# Nanobody variants against a Bacteroides glutamine amidotransferase

Target, glutamine amidotransferase from Bacteroides: MKINLLVCDWFEGTLPEFLTSFPELFYNLFDSVSATPSTYQLYDVQKGELPDKLETNELYLISGSRAGAYEQDGWIDNLRHFIRRAHRLQIKMVGICFGHQLIAQALGGKVELSPKGWGAGIRSSKVVLPRAETYFTGGEMRLFYNHNDQVVQLPAEAERIATSDFCENEGFVVGRHILCFQGHPEYTAAFAQHLLDSAHDVSPEVLKRAHDSILRDDAMGREAARWMMNLG

Starting nanobody, numbered sequentially: QLQLQESGPGLVKPSETLSLTCTVSGGSVNSVHYSWGWIRQPPGKGLEWIGHIYYKDRTRYNPSLENRVTISVDTSKNQFSLKLSSVTAADTAVYYCARRGGNYSLSDHRGQGTLVTVSS

Structure prediction before any mutation:
């Protein structure tokens, strides 16, 4: 499959030495759930790169970012326009973290900073969408997290995938062509630990809970990736 | 362009209250999208998170400091402030005000910092 990665953050200057580049997390994830390797096209969204021609048989993934979906930067506004165009054309689109939030906002939802604090480590949510149970058997979704913002109102067209007391909208779908997660299916325990080791502006209690959760190493990133590969 | 500037006394006596103000220009402290906070760096040591204030005056503080710290917002002056009571020499540090926006734990904007010395 051809996967178009719309990269919204590169972790420049903070990338762990076991990775060559941030997109490698996505390469490793998607190739782990496919018999044949996918092909990847990268776009540096912050520098204004976006696909010109959209193909119905390709996947378009919007990555996480430290940015807020409500920010007025030109690259975010351009990405909102891309999202609306891709949706009108029923293009297969995936949103991760910031991408999940921006897709929600672009399609009529709302995104806010959560007073519940930083979502980090591995967290569990209850699956509430029946067709998601094909991928998240047992009714539970566990992902790595790295977010302060949350989708507080879904678009009218959206159906919630999963929910928790910490985060009401842990993921959503729109039709059969849009799939979004607040969590990070591409994160590994090693990458998550790297992020925690460098965190300086967060509560020590949140850090401890996140560290303990990473030791379980029970995230369901591959299950999420199988759904992304079968979108449509 | 967003700018954050710390202000306040550089010298505080032990047992007194450390009080700093952060003046924000190029943005509003009264925003649902950002939290505002304080970080400090004691001499020769790493950064230490103090706390943040969120929309509607919700606060989160470092548990090691929570009994001594108050962060507040003055929307009329577009400022937020830090009060740290009962200071000791261990509270000597460079204090930074910061904005947190977006999804990651790291502050996306930070002031230049102001040294506060606790000394008799």

All structures and binding changes were predicted computationally, not measured.

## Round 1

The swap p.Asn103Ser shortened a CDR3 residue that packed against target Cys97 and His147 and hydrogen-bonded to target Gln101 and the backbone of Ser65–Ala67 and His147–Asp149. When it was introduced into the starting design, predicted binding was greatly weakened, and the start remained the working design. No reliable pose emerged. Serine was probably too short to replace an amide that could both donate and accept hydrogen bonds.

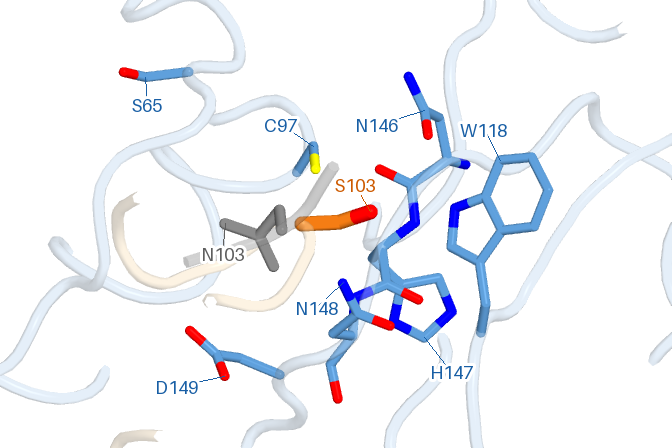
The p.Asn103Ser variant overlaid on the earlier pose, with the old side chain gray, the new one orange, and target residues including Cys97 and His147 blue. Here and below, any dashes link polar atoms that lie close in one sampled model; only those that persist from model to model count as bonds in the text.

## Round 2

In CDR3, p.Ser105Leu enlarged a residue resting against target Trp118. The swap appeared to impair predicted binding and was dropped. The binder could not be placed with confidence, possibly because leucine needed more room than the site offered.

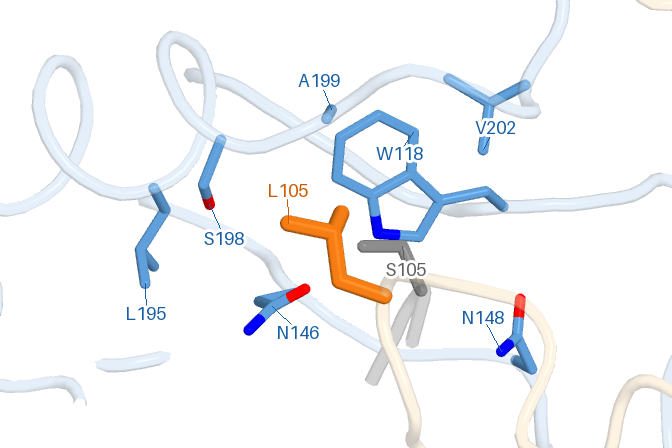
Binder p.Ser105Leu with target Trp118, Asn146 and Val202.

## Round 3

The CDR3 swap p.Leu106Ile reshaped a side chain that only grazed target Ser198 and Asp201. It was judged neutral for predicted binding and was not kept. Isoleucine still brushed target Asp201, while binder Arg100 lost its packing and salt bridge there, and binder Asn103 lost its hydrogen bond to target Ser65. Such marginal contact probably made the side chain's branching unimportant.

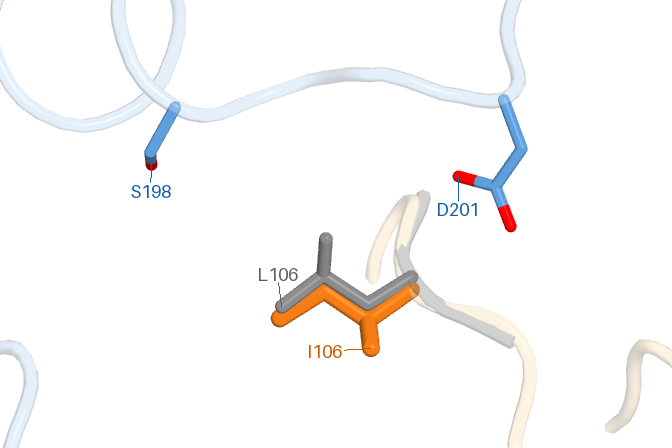
Binder p.Leu106Ile with target Ser198 and Asp201.

## Round 4

The swap p.Ser107Leu replaced a CDR3 serine whose backbone and hydroxyl hydrogen-bonded to target Asp201. In the prediction, the variant looked neither better nor worse than the working design and was set aside. Leucine packed against that aspartate instead, perhaps offsetting the lost polar contacts. Binder Asn103 again lost its bond to target Ser65.

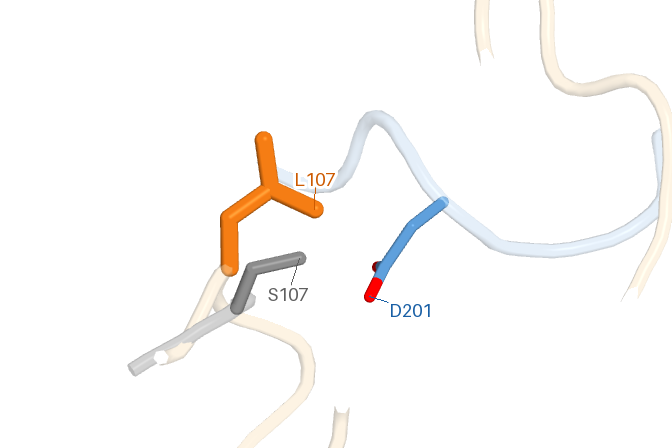
Binder p.Ser107Leu with target Asp201.

## Round 5

The swap p.Tyr104Gln removed a CDR3 ring lying against target Phe11, Ser65, Arg66 and Asn146. Per the model, it probably did not alter affinity, and it was not retained. Glutamine kept only the packing on target Arg66 and a backbone hydrogen bond to target Asn148.

Binder Tyr54 and Leu106 gained contacts with target Ser114 and His200, respectively, and the salt bridge to target Asp201 passed from binder Arg100 to Arg110. Gains and losses may have balanced.

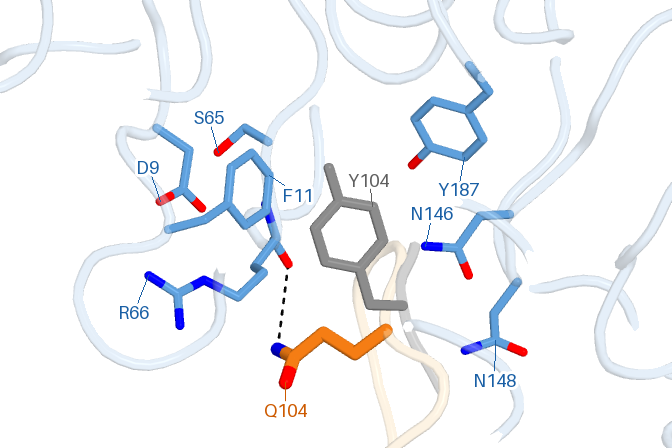
Binder p.Tyr104Gln with target Phe11, Arg66 and Asn148.

## Round 6

This round paired p.Tyr54Phe, at a CDR2 contact with target Leu113, with p.Asn103Ser, in the CDR3 hydrogen-bond network. The predicted effect was a large reduction in binding, and both were discarded. There was no dependable pose. Since p.Asn103Ser had done similar harm alone, it could explain the loss, leaving the role of the tyrosine hydroxyl unresolved.

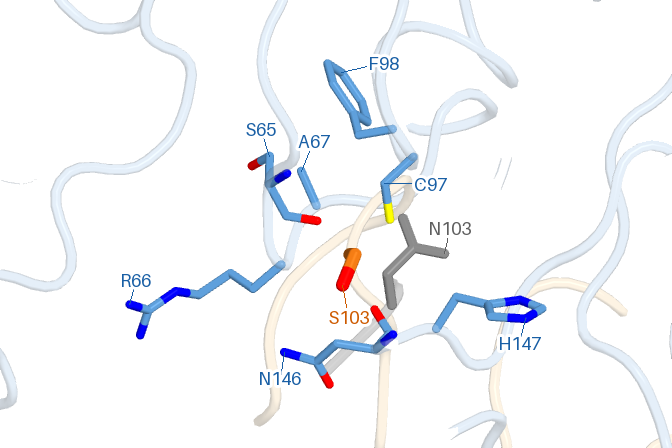
Binder p.Asn103Ser overlaid on the earlier pose, with target Ser65, Cys97 and His147.

## Round 7

The swap p.Tyr104Asn replaced the ring touching target Phe11, Ser65, Arg66 and Asn146 with a short amide. When it was introduced, predicted binding improved greatly, and the variant became the working design.

Like glutamine, asparagine kept the contacts with target Arg66 and Asn148, while binder Tyr54 and Leu106 reached target Ser114 and His200. Binder Asn103 lost its bond to target Ser65 and now engaged the backbone of target Asn148 through its side chain instead of its backbone. Binder Arg100 lost its salt bridge. Because glutamine had been neutral, removing the ring was not explanation enough. The shorter amide may have let the loop seat better.

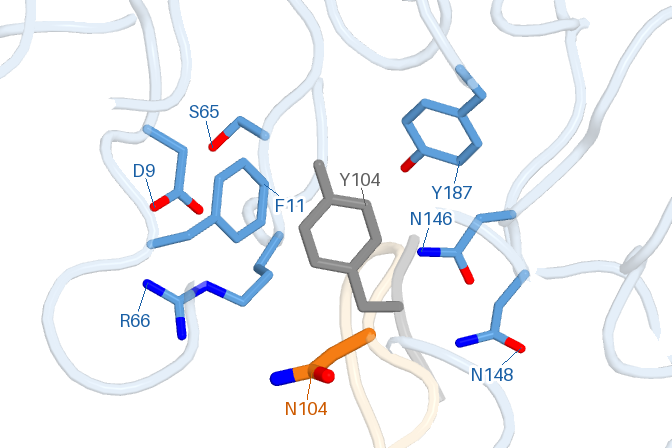
Binder p.Tyr104Asn with target Phe11, Arg66 and Asn148.

## Round 8

The swaps p.Arg60Gly and p.Asn104His came together. In CDR2, Arg60 had lain against target Lys116 and Gly117, hydrogen-bonding to the lysine's backbone, while binder Asn104 had contacted target Arg66 and Asn148. The pair appeared to impair modelled binding and was rejected.

Glycine made no lasting contact, and binder Tyr54 lost target Ser114. Histidine kept its predecessor's contacts and added a hydrogen bond to the target Arg66 backbone. Losing the arginine was a plausible cause, although neither swap was tested alone.

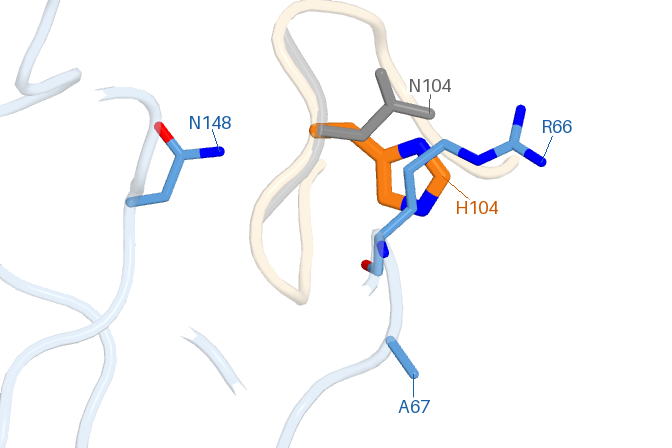
Binder p.Asn104His with target Arg66, Ala67 and Asn148.

## Round 9

In CDR1, p.Tyr34Met replaced a ring in faint contact with target Glu71 and Leu113. It amounted to a large loss for predicted binding and was dropped. Methionine only skimmed target Leu113, a change too small to explain the result. The ring may have supported the binder's own loops.

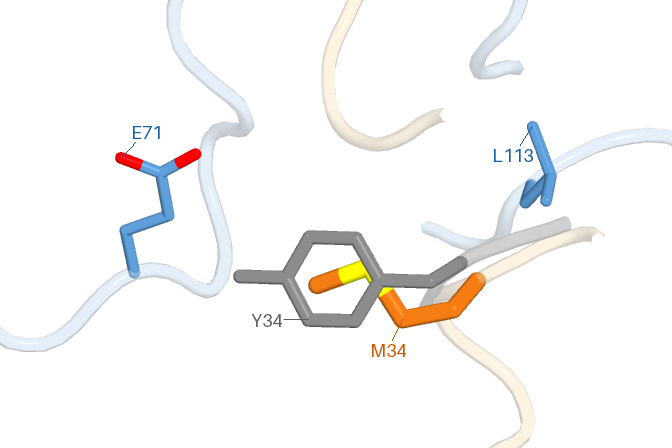
Binder p.Tyr34Met with target Glu71 and Leu113.

## Round 10

The swaps p.Arg100Lys and p.Ser107Thr altered CDR3 residues that both hydrogen-bonded to target Asp201. As modelled, the variant looked like a much worse binder, so the working design stood. Lysine preserved the bond to that aspartate's backbone, but threonine held no stable contact. Disengagement at binder position 107 may have mattered, since the tolerated leucine had stayed in contact, but the swaps' effects could not be separated.

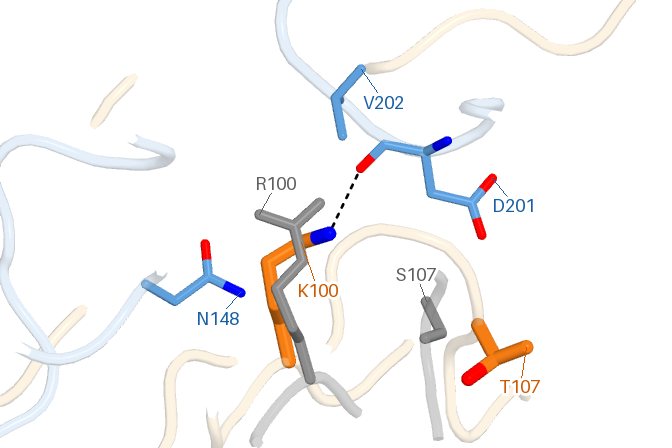
Binder p.Arg100Lys and p.Ser107Thr with target Asn148, Asp201 and Val202.

## Round 11

The swap p.Ser105Pro changed the CDR3 residue beside target Trp118. Per the model, it probably raised affinity, and it joined the working design. Proline kept the tryptophan contact, although binder Ser107 lost its backbone bond to target Asp201. A compact ring may have stiffened the loop while fitting where leucine had not.

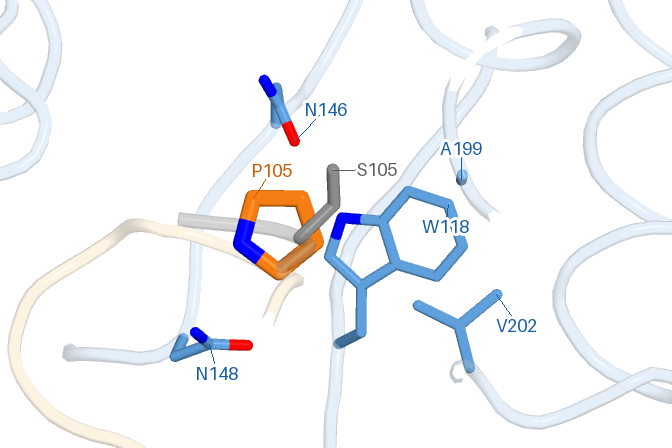
Binder p.Ser105Pro with target Trp118, Asn146 and Val202.

## Round 12

This round combined p.Tyr34His, at a light contact with target Leu113, and p.Arg58Ile, at a CDR2 contact with target Pro115. Their predicted effect was to improve binding, and both were carried forward.

Those contacts persisted. Binder Ser107 regained its backbone bond to target Asp201, while binder His33 lost its own to target Tyr70. Isoleucine may have suited the nonpolar proline, and histidine, unlike methionine, preserved an aromatic ring, but neither could be credited individually.

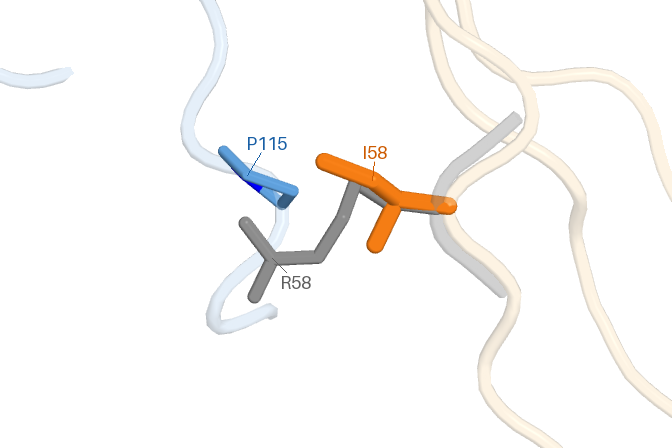
Binder p.Arg58Ile with target Pro115.

## Round 13

In CDR1, p.His33Tyr exchanged the ring lying against target Tyr70. When it was introduced, predicted binding was essentially unchanged, and histidine was retained. Tyrosine made the same contact, suggesting that either ring sufficed.

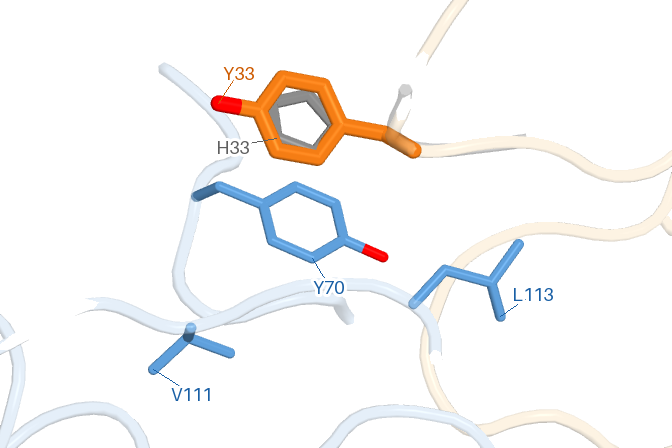
Binder p.His33Tyr with target Tyr70, Val111 and Leu113.

## Round 14

The swap p.Tyr54Lys replaced the CDR2 ring spanning target Leu113, Ser114 and Pro115. It appeared to impair predicted binding severely and was discarded. Lysine touched the same residues, but binder Pro63 lost its packing on target Glu205, and binder Gly102 its backbone bond to target Asn148. A flexible, charged chain probably covered this largely nonpolar patch poorly.

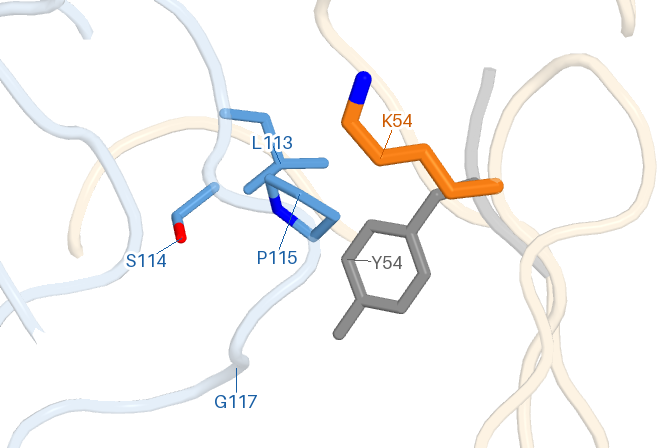
Binder p.Tyr54Lys with target Leu113, Ser114 and Pro115.

## Round 15

Here p.Tyr54Lys, facing target Leu113–Pro115, was combined with p.Pro105Ile, facing target Trp118. The pair represented a large loss for predicted binding, and neither was kept. No trustworthy pose was obtained. The lysine alone could account for the decline, so any added cost of isoleucine remained uncertain.

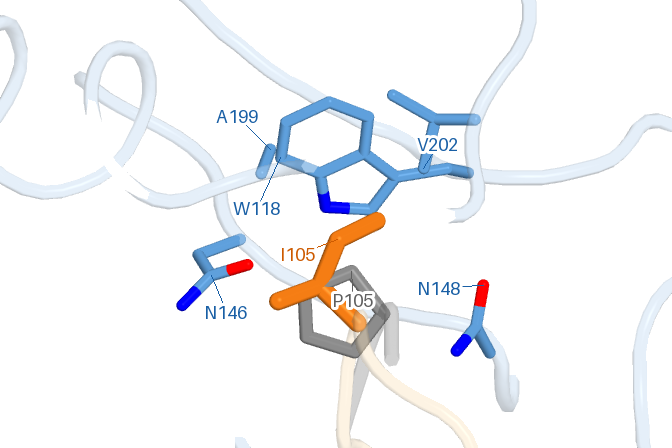
Binder p.Pro105Ile with target Trp118, Asn146 and Val202.

## Final design and target preferences

The best design, from round 12, carried p.Tyr34His, p.Arg58Ile, p.Tyr104Asn and p.Ser105Pro. It was predicted to bind far better than the start, with a confidently modelled interface.

Final sequence: QLQLQESGPGLVKPSETLSLTCTVSGGSVNSVHHSWGWIRQPPGKGLEWIGHIYYKDITRYNPSLENRVTISVDTSKNQFSLKLSSVTAADTAVYYCARRGGNNPLSDHRGQGTLVTVSS

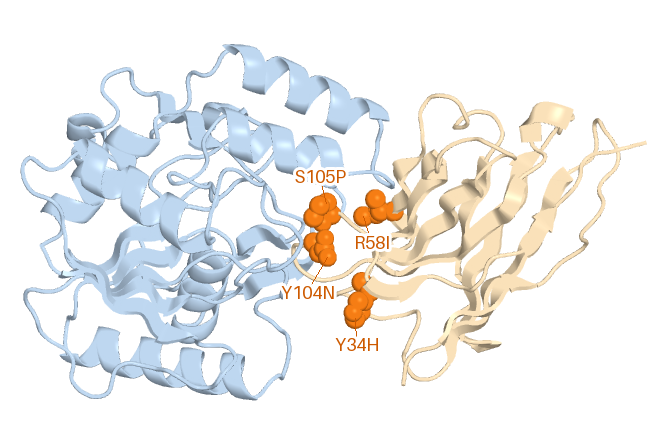
The final complex, with the target pale blue, the binder pale orange, and side chains differing from the start as orange spheres.

The predictions favored a CDR3 with Asn103 hydrogen-bonded into the target's loops, a short amide at 104 against target Arg66, and proline at 105 against target Trp118. Binder Arg100 and Ser107 hydrogen-bonded to target Asp201, although a salt bridge there seemed dispensable. Framework residues, including Trp49, covered target His200–Glu205 but were never varied.

Along target Leu113–Lys116, the predictions favored binder Tyr54 and a ring at 34, with Ile58 and Arg60 supported only by paired swaps. Binder positions 33 and 106 tolerated similar side chains. The changes to avoid were serine at 103, leucine at 105, methionine at 34 and lysine at 54, along with the pairings of Gly60 with His104 and Lys100 with Thr107.